Single replacements in a nanobody designed against a DUF2553 family protein

The target was a DUF2553 family protein from Xylanibacillus composti, or possibly one domain of it: MQIHIEQASMERTEDKRFVGKVYVRVEGHKQPYEIIVDSKNMKDWGYALYFQRDSGPEEEIDALDAYIDEHEDVFERIVQAAKDAYQEGKERD

The starting nanobody, numbered sequentially along its chain: QVQLVESGGGLVQAGGSLRLSCAASGRTLDTYTMGWFRQAPGKEREIVGAIGPEPGNKYYADSVRGRVTISRDYAQNTVYLQMNSLKPEDTAVYYCAAGNVPLEDFMFDPDLVDYWGQGTQVTVSS

Here is the predicted structure of the unmutated complex.
Amino acid sequence: MQIHIEQASMERTEDKRFVGKVYVRVEGHKQPYEIIVDSKNMKDWGYALYFQRDSGPEEEIDALDAYIDEHEDVFERIVQAAKDAYQEGKERD
Amino acid sequence: QVQLVESGGGLVQAGGSLRLSCAASGRTLDTYTMGWFRQAPGKEREIVGAIGPEPGNKYYADSVRGRVTISRDYAQNTVYLQMNSLKPEDTAVYYCAAGNVPLEDFMFDPDLVDYWGQGTQVTVSS
């Protein structure tokens, strides 16, 4: 499965939780995705998966969910994109 | 009138697995986000995971991601939580919850929950 990270951002909420939003496209899938990751300590991450705009095929989002669950390196790549975006924001402030 | 009934709790050794079920009755909850919260003694109730009304919309909290799977059987109006690699810190009362709100709103705000189950005890021994 070829996953393209299109955009990433991360902010720290008022209660000091990190919340990242990562927009991805999958080659051959009909609709793009939004992935939300969250953490209190930047080590352990919560994860949510959505269609970014319009809903696409259920079998496609289920396949992406299973792929991320099976491939921790892919999950880490997604999280790292959000971390990198956060660090870039800090350096420019 | 809606009732949420949890089952599957119990005592398990660290490293073990449990499957929790939450059966909903009284009405169809197709537009509801459903999920699981837990509360350990002396701690605040926290989300474990949730599944939205749209297919594929799932959330797993940072404390459990990679160790749990949430699923939903719309025909039986039931939500499942499969928990693996259990740790003593997973010991808590686990509550099924349902709210007529999107997943993104549900996962961070327990005040949006419309219905709570009675809770089921999960105890993980070392």

None of these binders was made or assayed, so every structure and binding effect is a prediction.

The first design changed the binder's Tyr59 to Phe. This CDR2 tyrosine hydrogen-bonded to the target's Asp38 and lay against Asp38, Gly46, Tyr47 and Ala48. The replacement was predicted to be very harmful, and no reliable complex emerged. Phenylalanine keeps the ring but lacks the hydroxyl, which suggests that the bond to Asp38 mattered.

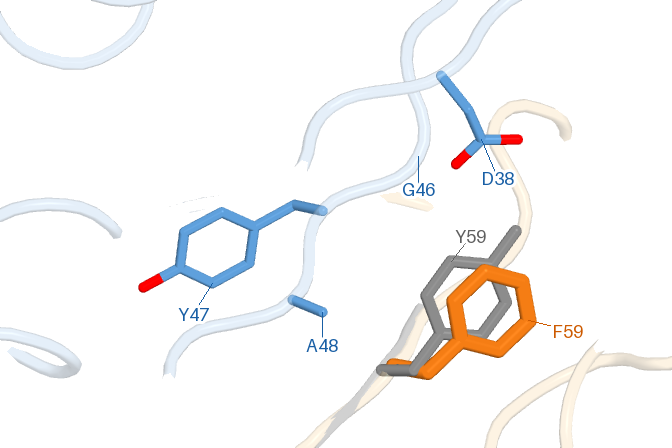
Tyr59 to Phe overlaid on the earlier pose, with the old side chain in gray, the new one in orange and the target's Asp38, Gly46, Tyr47 and Ala48 in blue. Each close-up shows one of several predicted models, with close polar atoms joined by dashes; the description keeps to bonds found in a majority of the models.

In CDR3, the binder's Met107 rested on the target's Ile36 and Ala48. With Met107 to Leu, predicted affinity was far lower and the binding mode was uncertain. Both residues are hydrophobic, but branched leucine may not fit where the slender, flexible methionine did.

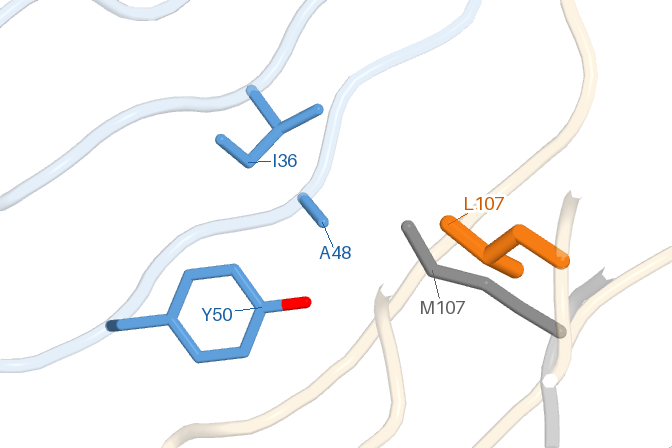
Met107 to Leu, with the target's Ile36, Ala48 and Tyr50.

Leu103 to Val altered another CDR3 residue, one that leaned on the target's Tyr50. Predicted binding was sharply reduced, and the nanobody could not be placed with confidence. The shorter valine probably covered too little of the surface around Tyr50.

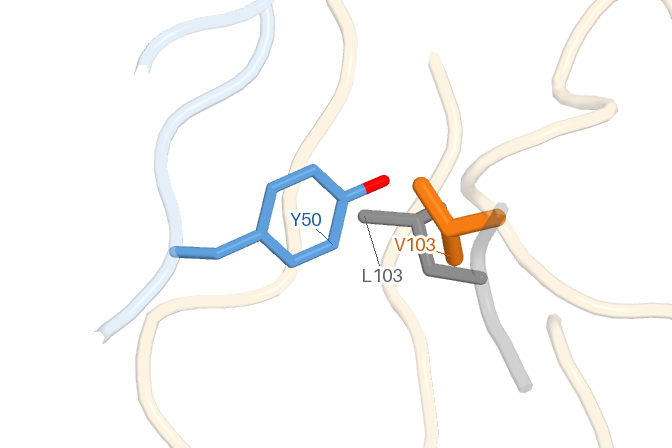
Leu103 to Val, beside the target's Tyr50.

The next design carried Asn57 to Ile in CDR2. The asparagine hydrogen-bonded to the backbone of the target's Leu49 and touched Tyr50. Predicted affinity was lower. Isoleucine still met Tyr50, but the hydrogen bond was gone, as was a salt bridge between the binder's Glu104 and the target's Lys21. A bulky, branched side chain may have sat poorly so close to the target's strand.

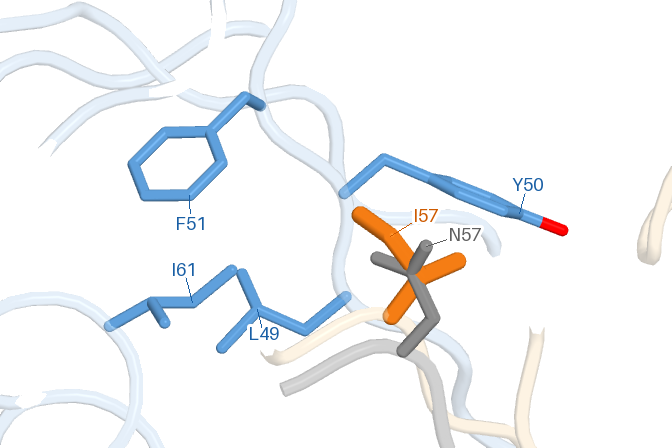
Asn57 to Ile, with the target's Leu49, Tyr50, Phe51 and Ile61.

Tyr59 to Trp put a larger aromatic in place of the tyrosine that bonded to the target's Asp38 and covered Gly46 through Ala48. This was predicted to be highly harmful, and it gave no trustworthy pose. Tryptophan can donate a hydrogen bond, but probably not from where the tyrosine hydroxyl sat.

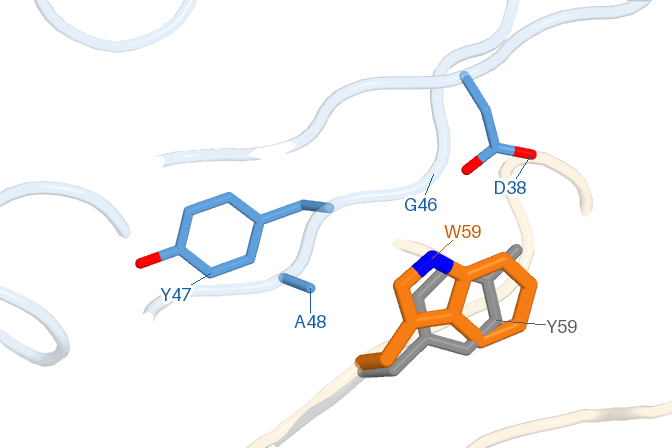
Tyr59 to Trp overlaid on the earlier pose, with the target's Asp38, Gly46, Tyr47 and Ala48.

Phe108 to Gly removed a CDR3 ring that lay against the target's Asp38. Predicted binding was greatly reduced, with no dependable arrangement of the chains. Glycine offers no side chain for packing and may also have loosened the loop.

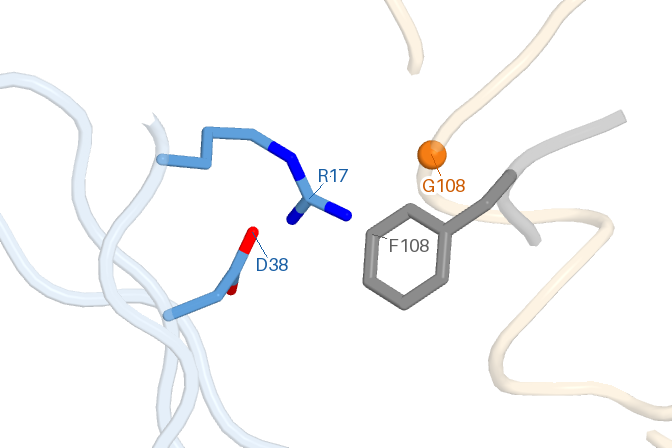
Phe108 to Gly, near the target's Arg17 and Asp38.

The binder's Glu104, in CDR3, formed a salt bridge with the target's Lys21, touched Ile36 and hydrogen-bonded through its backbone to Tyr50. Reversing its charge with Glu104 to Arg was predicted to be helpful, and this design became the current lead. Arginine paired with the target's Glu34 instead of Lys21, kept the other contacts and also packed against Tyr50. The gain may have come largely from removing a negative charge near Glu34, on a target that is acidic overall.

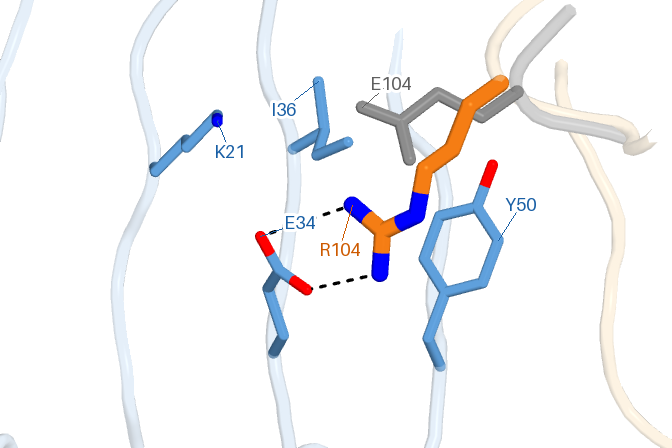
Glu104 to Arg, with the target's Lys21, Glu34, Ile36 and Tyr50.

Gly56 to Ala added a methyl group to the current lead in CDR2, where the glycine only grazed the target's Leu49, Ile61 and Asp62. Predicted affinity was lower. Alanine pressed against Ile61, while the binder's neighboring Pro55 lost contact with the target's Glu58. Even this small side chain may have nudged the loop out of position.

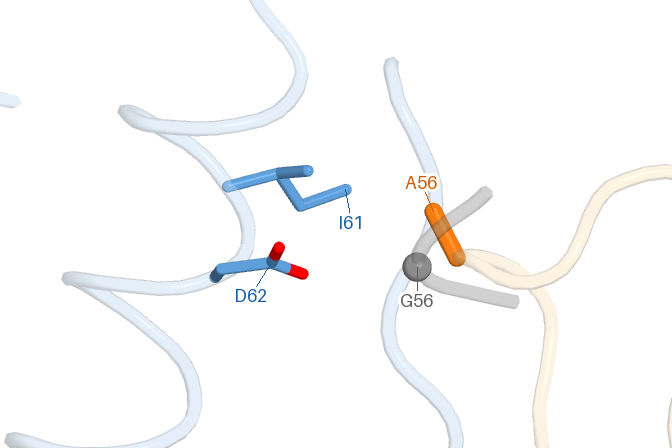
Gly56 to Ala, next to the target's Ile61 and Asp62.

Arg104 to Tyr exchanged the arginine that paired with the target's Glu34 and lay on Ile36 and Tyr50. Predicted binding was essentially unchanged, and the current lead kept its arginine. Tyrosine retained the Ile36 contact and the backbone bond to Tyr50 without any salt bridge. The pairing with Glu34 therefore seemed dispensable, which fits the idea that losing the glutamate was what had helped.

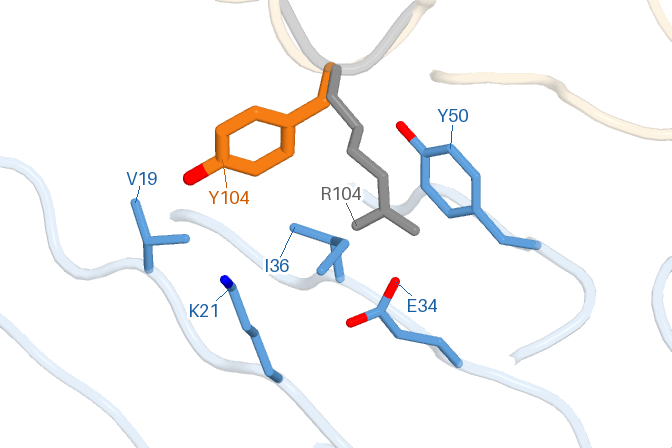
Arg104 to Tyr, with the target's Val19, Lys21, Glu34, Ile36 and Tyr50.

Asn57 to Ala shortened a residue that, in the current lead, touched the target's Tyr50 but no longer hydrogen-bonded to Leu49. Predicted affinity was higher, and the replacement was carried forward alongside Arg104. Alanine only brushed Leu49 and Tyr50, so new contacts did not explain the gain. Together with the isoleucine result, this suggested that a small residue lets the surrounding loop settle more easily.

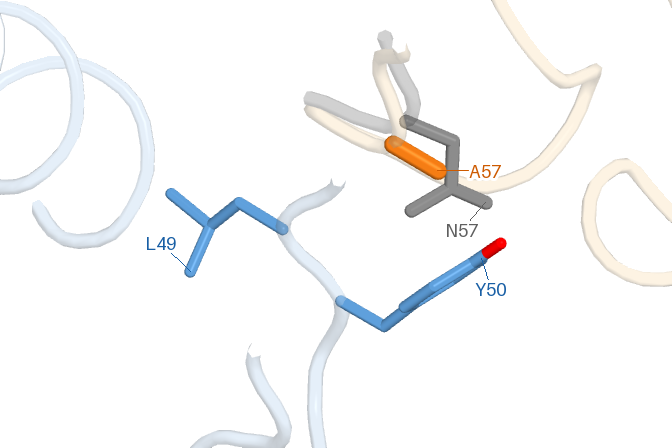
Asn57 to Ala, with the target's Leu49 and Tyr50.

The binder's Pro55, in CDR2, rested against the target's helical Glu58. Pro55 to Tyr was predicted to be very harmful. Tyrosine still touched Glu58, so the contacts gave no clear explanation. Proline's rigid backbone may have been holding the loop in shape.

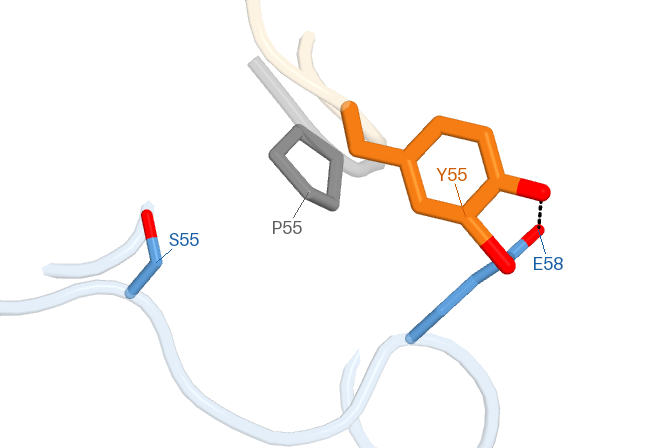
Pro55 to Tyr, beside the target's Ser55 and Glu58.

Tyr59 to Leu placed an aliphatic side chain where tyrosine bonded to the target's Asp38 and spanned Gly46, Tyr47 and Ala48. Predicted affinity was much lower. Leucine reached only Ala48, and the binder's Met107 lost its own contact with that residue. Having neither the hydroxyl nor the flat ring, leucine apparently could not hold this patch together.

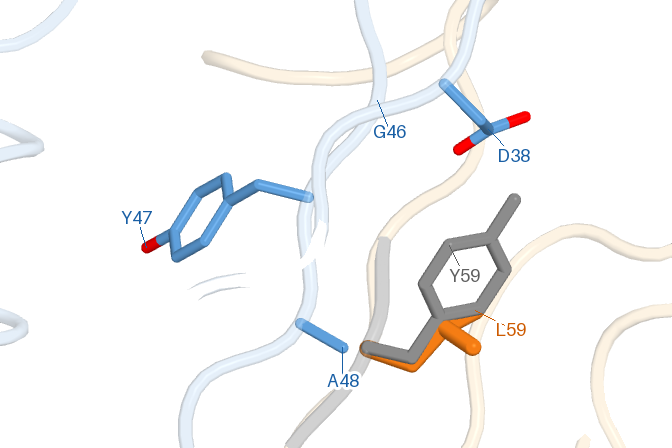
Tyr59 to Leu, with the target's Asp38, Gly46, Tyr47 and Ala48.

Leu103 to Phe enlarged the CDR3 residue lying on the target's Tyr50. Predicted binding was improved, and the design became the current lead, with Ala57 and Arg104 retained. Phenylalanine covered Ala48 as well as Tyr50. Elsewhere, the binder's Pro55 gained contact with the target's Ser55, and Arg104 hydrogen-bonded to the backbone of the target's Gln52. The binder's Lys58 lost its salt bridge to the target's Asp65, and the binder's Tyr60 stopped packing against the target's Tyr47. Broader hydrophobic coverage of the strand probably helped outweigh those losses.

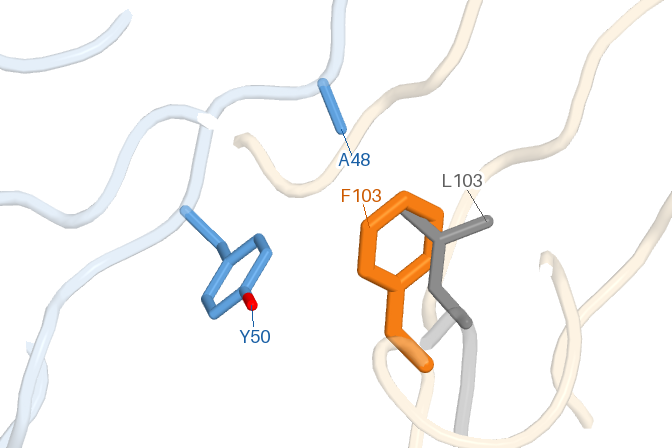
Leu103 to Phe, over the target's Ala48 and Tyr50.

Phe103 to Val then shrank the side chain spanning the target's Ala48 and Tyr50. The replacement was predicted to be strongly harmful. Valine touched only Tyr50, Arg104 lost its bond to the target's Gln52, and Met107 came away from the target's Ile36. The Lys58 salt bridge returned, and the binder's Ala57 and the backbone of Arg104 regained contact with Tyr50, but these did not compensate. The order of phenylalanine, leucine and valine suggested that position 103 needed bulk and reach.

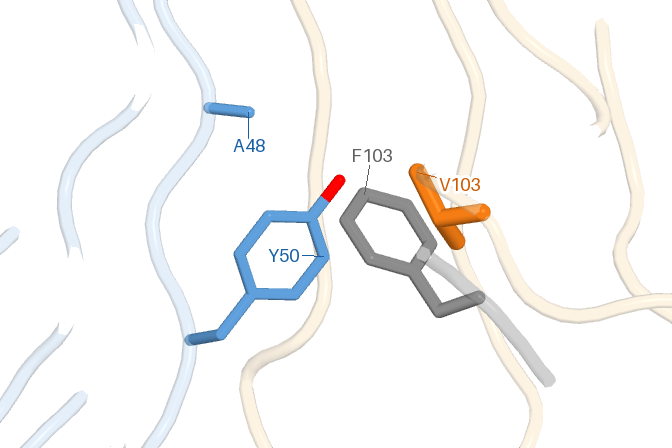
Phe103 to Val, with the target's Ala48 and Tyr50.

Gly56 to Lys introduced a long, positive side chain where glycine lightly touched the target's Leu49, Glu58, Ile61 and Asp62. Predicted binding was greatly reduced. Lysine formed a salt bridge with the target's Asp62, packed along Ile61, Asp62 and Asp65, and made a backbone hydrogen bond with Leu49. However, the nanobody shifted, separating its Pro55 from the target's Ser55 and its Tyr59 from Ala48. As with alanine, making room for a side chain here seemed to cost more than the new contacts returned.

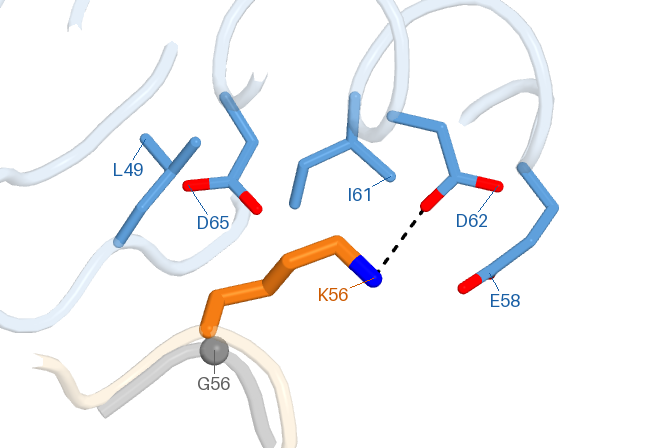
Gly56 to Lys, with the old binder overlaid on the new pose and the target's Leu49, Glu58, Ile61, Asp62 and Asp65 drawn.

Tyr59 to Leu was tried again, now with Phe103 present and the tyrosine still engaging the target's Asp38 and Gly46 through Ala48. Predicted affinity was far lower, and this time no credible pose was found. The added packing from Phe103 apparently could not make up for the missing tyrosine.

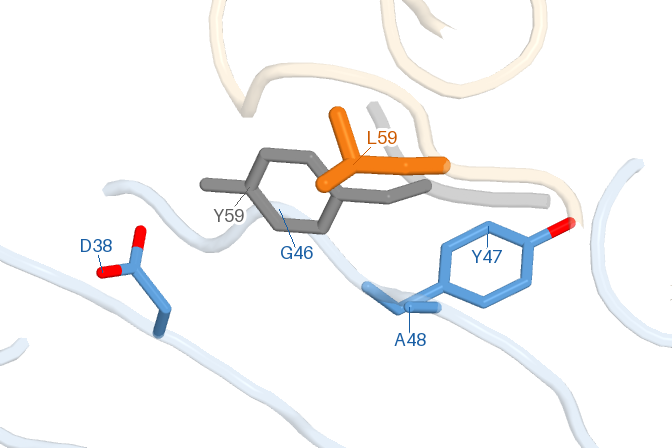
Tyr59 to Leu in the Phe103 background, with the target's Asp38, Gly46, Tyr47 and Ala48.

The best design overall combined Asn57 to Ala, Leu103 to Phe and Glu104 to Arg. Its predicted affinity was far higher than that of the starting nanobody, and its interface was modelled with confidence.

Its sequence was: QVQLVESGGGLVQAGGSLRLSCAASGRTLDTYTMGWFRQAPGKEREIVGAIGPEPGAKYYADSVRGRVTISRDYAQNTVYLQMNSLKPEDTAVYYCAAGNVPFRDFMFDPDLVDYWGQGTQVTVSS

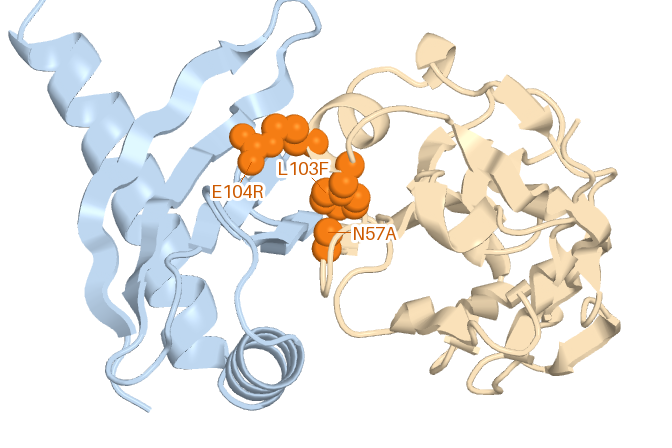
The whole final complex, with the target in pale blue, the binder in pale orange and the side chains that differ from the start as orange spheres.

For this target, the predictions favored a binder that lay along the strand from Gly46 to Tyr50. The binder's Lys58 and Tyr60 paired backbone to backbone with the target's Leu49 and Tyr47, and between them position 59 called for tyrosine, with its ring on the strand and its hydroxyl available to Asp38. In CDR3, the preference was for a large aromatic at 103 over the target's Ala48 and Tyr50, methionine at 107 on Ile36 and Ala48, and phenylalanine at 108, which ended up against Ile36. Arginine or tyrosine suited position 104 better than glutamate. In the framework, the binder's Asp62 and Arg65 formed salt bridges with the target's Arg17 and Glu72 and packed around Trp45 and Tyr47, although neither was varied.

In CDR2, the predictions favored a compact turn of proline at 55, glycine at 56 and alanine at 57. They argued against adding bulk to that turn, even to gain a salt bridge, and against replacing Tyr59, shrinking position 103, putting leucine at 107, stripping the ring from 108 or keeping a negative charge at 104.